# Minibinder design against a bacterial NADP-dependent oxidoreductase domain-containing protein

Target sequence: MSRRHPDASVSLGLGLLSIGRAWGYRQGEPPPVRDALDLLDHAVARGIRFFDTAPAYAASEQIFGHFLKSQGADAAKLTVSTKMGEHWDADRQSGFVDHSYEALCRSLDRSLELLGRIDVLQIHKATVEALASKDVARAIDYARSTGITKIGASIADLGAARMACGSGWFSHIQFPYNRLSEALEPAFGMARQARMTVLVNRPFAMGQLIHDASADAADALPEALGFVLRQPFKGVILTGTRSKRHLDESVAAFEQATQAGPRS

Starting binder sequence: SERLEQFKKFLEKMIELAEKYVKNGEDEEDKKLAEKIKEKFKELLEKLQDPINPQEIFIDFLEKNGFDAVKVVKLMAKLLEEDEKQ

The predicted pose of the binder on its target:
């Protein structure tokens, strides 16, 4: 906490890709719905408050929506983040991008139906072309008309990061960052300058950093989180898991990484 | 608003970088686009009020003034990248 006291507040959040579809280093199958709901309840009990889902995560929005309903008034304590622009094709078991106005609005309507509430809506696969799109801009206007006020961009390249961070159009930016993939490191500074909230995904490189560190596995999680925590940002590190045990390990590793302070 | 002030600063930065590119740029088609950006973004900046959707206002403005929005945004990203090397 000492390195983060005055300048930044970073929390651990849960990305919901792994409860909705096959994902990760070994392409693991999602858990049964009952186990996914139990995991979500456990995550809240461990202090997780930020949850990130998407239409492209297959069943994840539907499962999370059921969970939110089960929470009653306590659901208001959680931050619900989802996306529009990449969608799920169940026949192909894959995502596909469609940034047309009609597809975006249908996707958002479905997400609102499933989740009941959206606190942060992100443009999924937000390329420079998507950011220049009239259809995307009009879909954001539609989203605001439903009461959504926090709009973000999920980006994968620096050109998109420069536009998203510079423009003043977005309050949130999401991108991958880990020791095996540092290409988007400059986006942290851009987001800080723009006072944007940063959502970092893939802190463990979809599990690879854990599997490759088998001899020193106890240190692999805190080291991976520490690597991300060295960056100057305000926001959330999104971890993903299918089990309560792995969630507990991630929470413990995050606590350890924040207590150890920065390694200059 | 804070987002509006950031959008205004963004437009001002783009005008500045476009002016520099008109003088020093190597690509003639990009220089022509930069010259138009310099002129038209000043007009937008003067008319800009706290918009509900600044992205829509920007894209609509580009279309109204005959821009290819993708080419403009790609050039803007290029100019920002070049400025970072300075």
């Amino acid at each position: 906490m000492s390195r983060r006291h005055p300048d930044a507040s970073v929390s651990l959040g849960l990305g919901l890709l792994s409860i909705g579809r096959a994902w990760g280093y070994r392409q693991g199958e999602p858990p049964p719905v009952r186990d996914a709901l139990d995991l979500l309840d456990h995550a809240v009990a461990r202090g997780i408050r930020f949850f990130d889902t998407a239409p492209a995560y297959a069943a994840s929005e539907q499962i999370f929506g059921h969970f939110l309903k089960s929470q009653g008034a306590d659901a208001a304590k959680l931050t619900v983040s989802t996306k529009m622009g990449e969608h799920w094709d169940a026949d192909r078991q894959s995502g596909f991008v469609d940034h047309s106005y009609e597809a975006l609005c249908r996707s958002l309507d479905r997400s609102l139906e499933l989740l009941g509430r959206i606190d942060v809506l992100q443009i999924h696969k937000a390329t420079v072309e998507a950011l220049a799109s009239k259809d995307v801009a009009r879909a954001i206007d539609y989203a605001r008309s439903t009461g959504i006020t926090k709009i973000g961009a999920s980006i994968a390249d620096l050109g998109a990061a420069r536009m998203a961070c510079g423009s003043g159009w977005f309050s949130h930016i999401q991108f991958p960052y880990n020791r095996l993939s540092e290409a988007l490191e400059p986006a942290f500074g851009m987001a800080r300058q723009a006072r944007m909230t940063v959502l970092v995904n893939r802190p463990f490189a979809m599990g690879q950093l854990i599997h490759d560190a088998s001899a020193d596995a106890a240190d692999a999680l805190p080291e991976a989180l520490g690597f991300v925590l060295r960056q100057p940002f305000k926001g959330v590190i999104l971890t993903g898991t299918r089990s309560k045990r792995h969630l507990d390990e991630s929470v413990a590793a995050f606590e350890q990484a924040t207590q150890a302070g920065p390694r200059s | 608003s804070e987002r509006l002030e950031q959008f205004k600063k963004f437009l001002e930065k783009m005008i500045e970088l476009a002016e520099k590119y008109v003088k020093n740029g190597e690509d003639e088609e990009d220089k022509k686009l930069a010259e138009k950006i310099k002129e038209k973004f000043k007009e937008l900046l003067e008319k800009l009020q706290d918009p509900i959707n600044p992205q829509e206002i920007f894209i609509d403005f580009l279309e109204k003034n005959g821009f290819d929005a993708v080419k403009v945004v790609k050039l803007m990203a290029k100019l920002l990248e070049e400025d970072e090397k300075q």

All structures and effects on binding described here were predicted computationally, and none was measured.

## Helix 1 and the target's Gly168 loop

The first variant, Gln6Glu in the binder's helix 1, was expected to reduce affinity sharply. Gln6 had hydrogen-bonded to the backbone of target Cys165 and rested against Gly168 and Ala194, whereas glutamate only skimmed residues 166–168. A carboxylate cannot donate a hydrogen bond as an amide can, which probably made it a poor partner for backbone carbonyls.

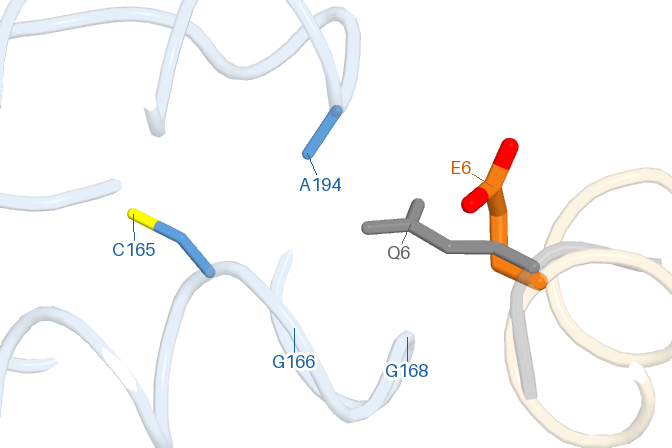
Gln6Glu near target Cys165, Gly166, Gly168 and Ala194, with the old side chain in gray, the new one in orange and target residues in blue. Dashes in these pictures mark polar contacts in a single prediction; the description keeps to bonds found in a majority of the models.

Arg3Thr, a turn earlier, was expected to reduce affinity. Arg3 had lain against target Gly168 and hydrogen-bonded to the Ala194 backbone. Threonine, apparently too short, kept only a faint contact with Gly168, and binder Gln6 also lost its packing against Ala194.

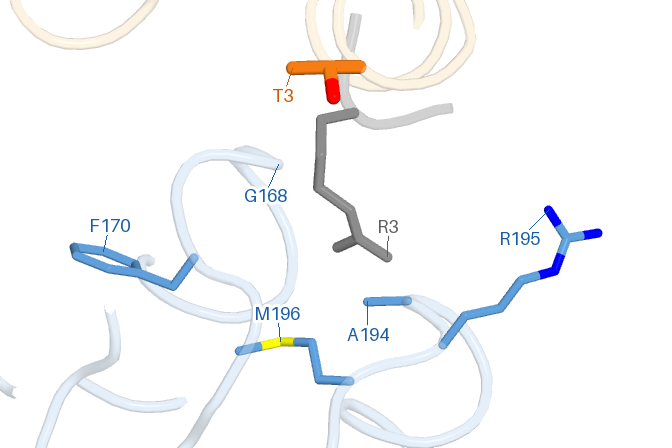
Arg3Thr beside target Gly168, Phe170, Ala194 and Arg195.

## The central patch around target Trp169, Met163 and Ala132

Pairing Gln55Tyr with Glu63Ser in helix 3 lowered the expected affinity. Tyrosine kept Gln55's hydrogen bond to the target Leu131 backbone and its contacts with Ala137 and Trp169, and added packing against Leu131, Val136, Ile140 and Phe170. However, serine gave up Glu63's salt bridge to target Lys134, and binder Asp60 lost its bridge to that lysine too. The lost charge pairing may have outweighed the extra packing, though neither substitution was tested alone.

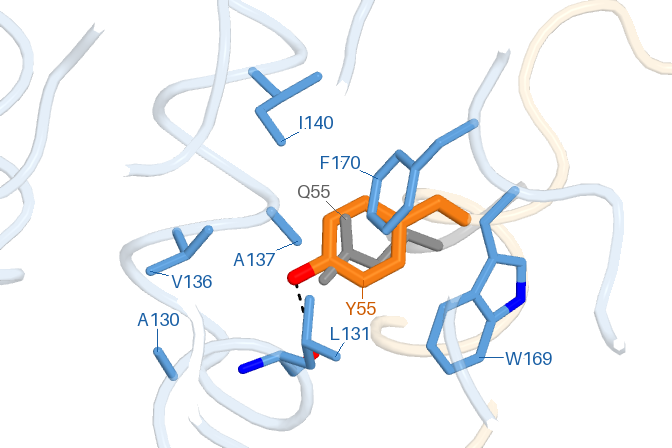
Gln55Tyr among target Leu131, Val136, Ala137, Ile140, Trp169 and Phe170.

A large reduction in affinity was expected from Phe10Asn in helix 1 with Leu80Met in helix 4. Phe10 had covered target Met163, Gly166 and Ser167, and Leu80 had leaned on Arg162. The variant could not be placed reliably on the target, so its contacts were unknown. Replacing an aromatic ring with a small polar amide plausibly removed important nonpolar cover.

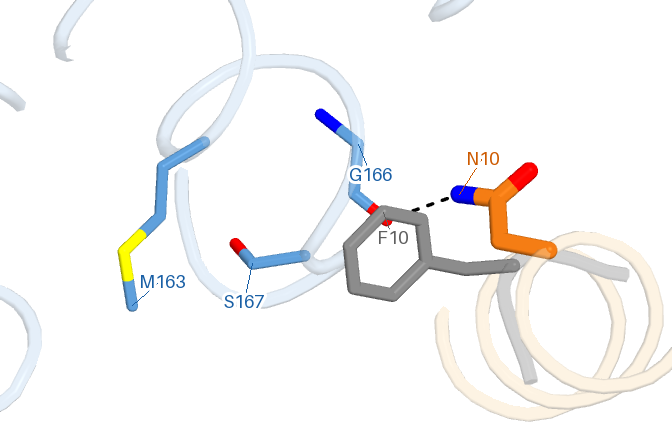
Phe10Asn with target Met163, Gly166 and Ser167.

Ala69Leu, in helix 4, was also expected to reduce affinity greatly. Both side chains merely grazed target Ala132, so the contacts did not explain the loss. There may have been too little room for leucine.

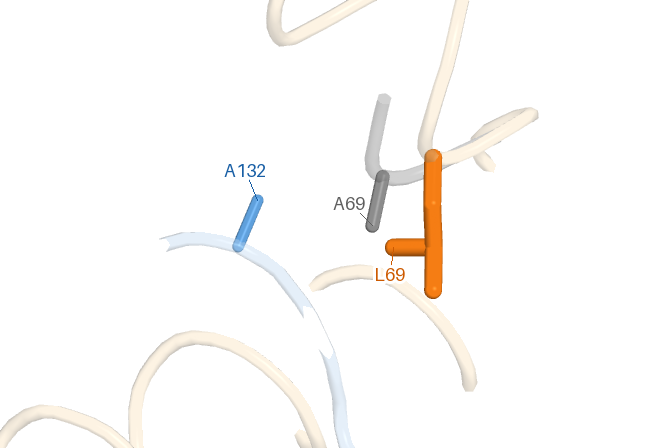
Ala69Leu next to target Ala132.

Expected affinity fell steeply with Pro54Phe and Ile59Gln, both in helix 3. Pro54 had sat against target Trp169, and Ile59 against Ala132 and Lys134. No dependable bound arrangement emerged. A bulky ring at 54 or a polar group at 59 could each have disturbed this packing.

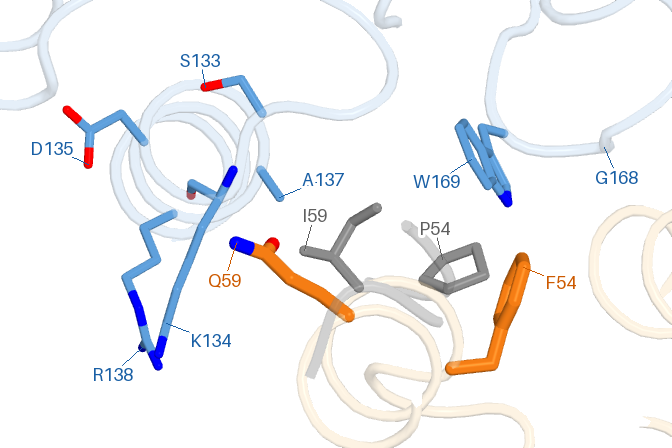
Pro54Phe and Ile59Gln laid onto the earlier design's pose, near target Ser133, Lys134, Ala137, Gly168 and Trp169.

Arg3Lys with Ile59Val left the expected affinity essentially unchanged, and the starting sequence remained the working design. Lysine preserved the contact with target Gly168 and hydrogen-bonded to the backbone of Phe170 in place of Ala194. Valine lost Ala132 but still met Lys134. Keeping a long basic side chain at 3 and a branched nonpolar one at 59 seemed sufficient.

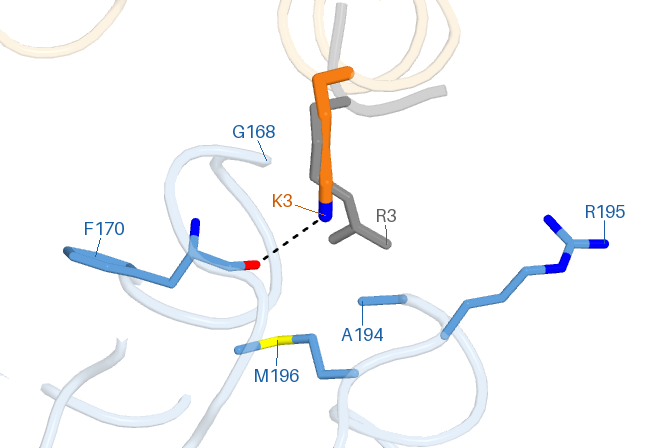
Arg3Lys beside target Gly168, Phe170, Ala194 and Arg195.

Gln55His with Val73Phe was expected to enhance affinity, and this variant became the working design. Histidine reproduced glutamine's hydrogen bond to the target Leu131 backbone and its packing against Ala137 and Trp169. In helix 4, Phe73 kept valine's contacts with Ala132 and Met163, gave up Val128 and reached Leu131 and Trp169. Binder Glu56 also settled against target Ala137 and Arg138, and binder Val70 against Glu129. Better filling of the hydrophobic patch by the phenyl ring was a plausible explanation, but histidine's share could not be separated.

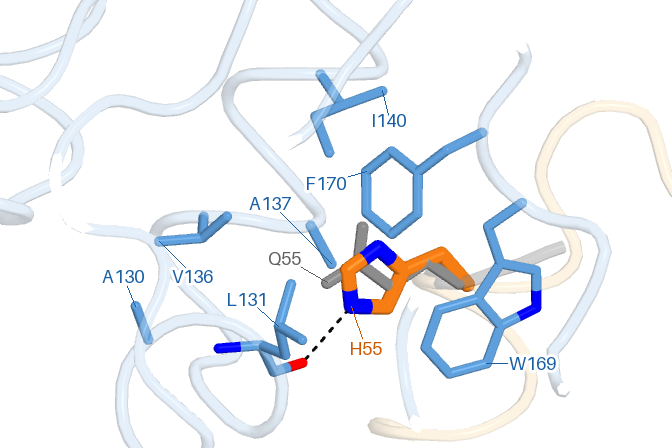
Gln55His among target Leu131, Ala137, Trp169 and their neighbors.

## The charged rim and the loop before helix 3

No appreciable change in affinity was expected from Asp60Glu with Leu80Met, and neither was kept. Glutamate lost Asp60's salt bridge to target Lys134, suggesting that this bridge was dispensable on its own. Methionine lay against Arg162 as leucine had. Its tolerance here pointed toward Phe10Asn as the cause of the earlier loss, although the working design had since changed.

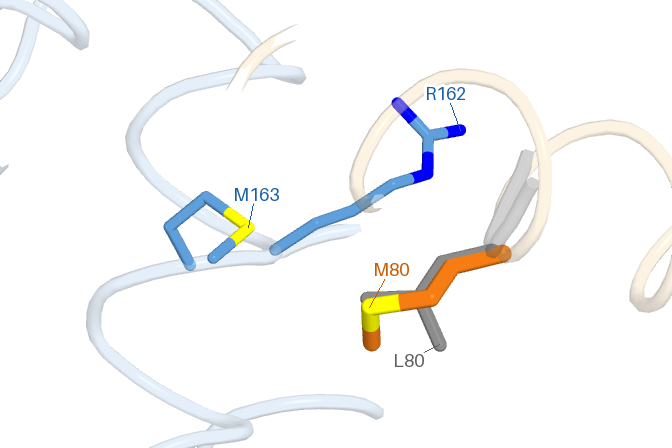
Leu80Met beside target Arg162 and Met163.

Ile52Pro, in the loop before helix 3, enhanced the expected affinity and was carried forward. Ile52 had made no lasting target contact, and proline only brushed Arg144. Elsewhere, binder Asn53 gained packing against target Asp141, and binder Phe7 against Ser167. The benefit was probably indirect, since proline restricts the backbone and may have held the loop in a suitable shape.

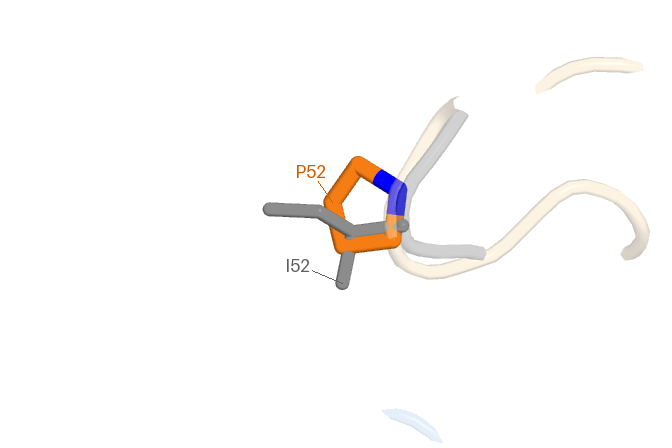
Ile52Pro, with no target residue close enough to be drawn.

## Helices 1, 3 and 4 around target Trp169

Phe7Leu with Lys74Pro was expected to reduce affinity severely. Binder Phe7 had contacted target Ser167 and Trp169, while Lys74 had packed against Glu129 and formed a salt bridge with it. The modelled complex was too uncertain to show new contacts. Proline would remove that charge pair and could distort helix 4, and leucine would remove an aromatic partner for Trp169, so either might have been responsible.

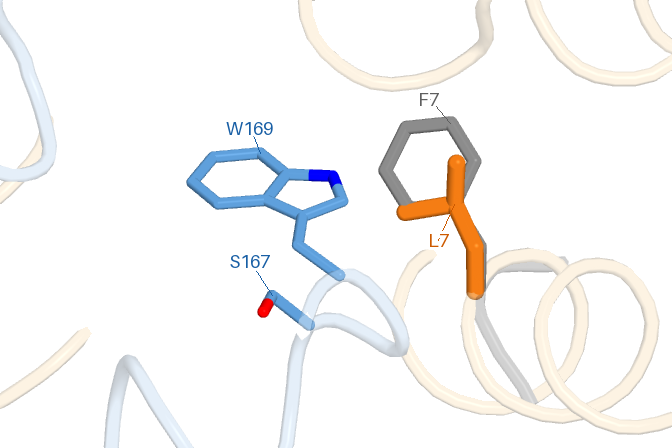
Phe7Leu near target Ser167 and Trp169.

Combining Gln6Asn with Glu81Gly likewise brought a large drop in expected affinity. In the working design, Gln6 touched target Ala194 and hydrogen-bonded to its backbone, but the shorter asparagine only skimmed Ser167 and Gly168. Binder Arg3 lost Gly168 and its hydrogen bonds to the Ala194 and Arg195 backbones, ending up by the like-charged Arg144. Glycine gave up Glu81's packing against Arg162 and may also have loosened helix 4. Together with Gln6Glu, this suggested that position 6 needed both glutamine's length and its amide.

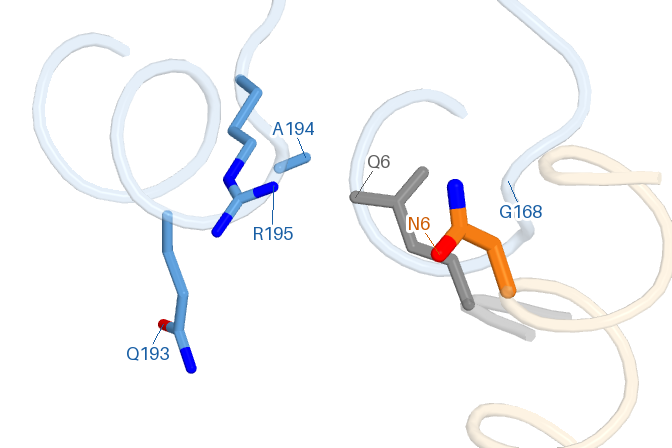
Gln6Asn near target Gly168, Gln193, Ala194 and Arg195.

Pro51Ala with Pro54Leu was expected to enhance affinity, and both entered the working design. The contacts did not account for the gain. Loop position 51 made no steady target contact in either form, and Leu54 touched Trp169 more lightly than proline had. Binder Arg3 lost its hydrogen bonds to the target backbone, and Phe7 lost Ser167. Removing the prolines on either side of Pro52 may have eased the turn into helix 3.

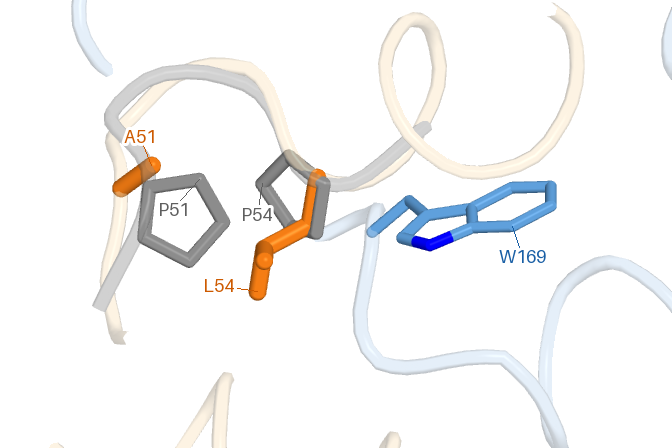
Pro51Ala and Pro54Leu, with target Trp169.

Expected affinity was much reduced by Phe7Trp with Phe73Trp, which were not retained. Trp7 still met target Trp169, and Trp73 kept Ala132, Met163 and Trp169 but lost Leu131. Binder Phe10 and Ala77 both lost Met163, and Glu56 lost Ala137. One or both larger rings may have propped the surfaces apart.

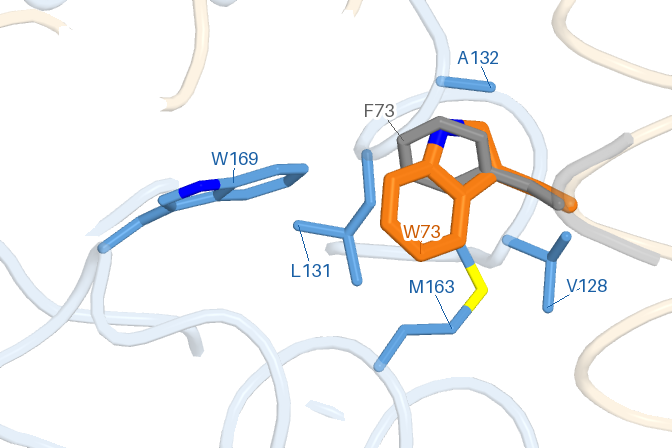
Phe73Trp among target Val128, Leu131, Ala132, Met163 and Trp169.

## The resulting interface

The best design carried Pro51Ala, Ile52Pro, Pro54Leu, Gln55His and Val73Phe. It was expected to have much higher affinity than the starting binder, and its interface was predicted with confidence.

Final binder sequence: SERLEQFKKFLEKMIELAEKYVKNGEDEEDKKLAEKIKEKFKELLEKLQDAPNLHEIFIDFLEKNGFDAVKVFKLMAKLLEEDEKQ

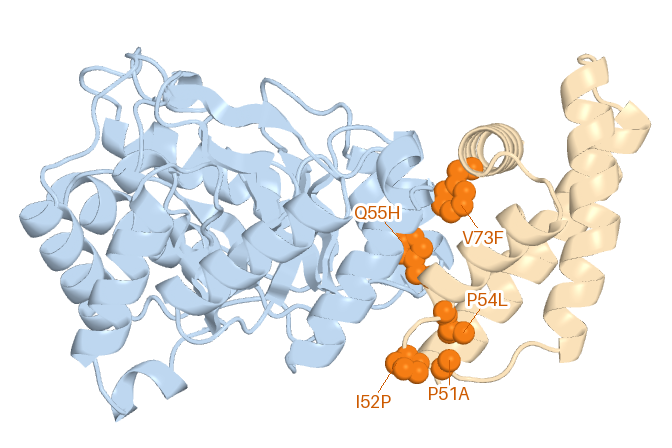
The final complex, with the target in pale blue, the binder in pale orange and side chains that differ from the start as orange spheres.

The predictions favored close nonpolar cover of target Trp169, Met163, Leu131 and Ala132. Binder phenylalanines at 7, 10, 58 and 73 supplied it, supported by Met76, Ala77 and a branched nonpolar residue at 59. His55 added a hydrogen bond to the Leu131 backbone. Beside the target's Gly168 loop, glutamine was preferred at 6 and a long basic side chain at 3.

At the rim, the modelled binder paired Glu2 with target Arg195, Asp60 and Glu63 with Lys134, Lys74 with Glu129, and Glu84 with Arg162, beside leucine or methionine at 80. The individual value of these charge pairs was not established. The approach to helix 3 fared best with Ala51, Pro52 and Leu54, perhaps through backbone shape.

The predictions argued most directly against glutamate at 6, threonine at 3 and leucine at 69. With less certainty, because the substitutions came in pairs, they also disfavored tryptophans at 7 and 73, phenylalanine at 54, polar residues at 10 or 59, losing both salt bridges to target Lys134, and proline or glycine within helix 4.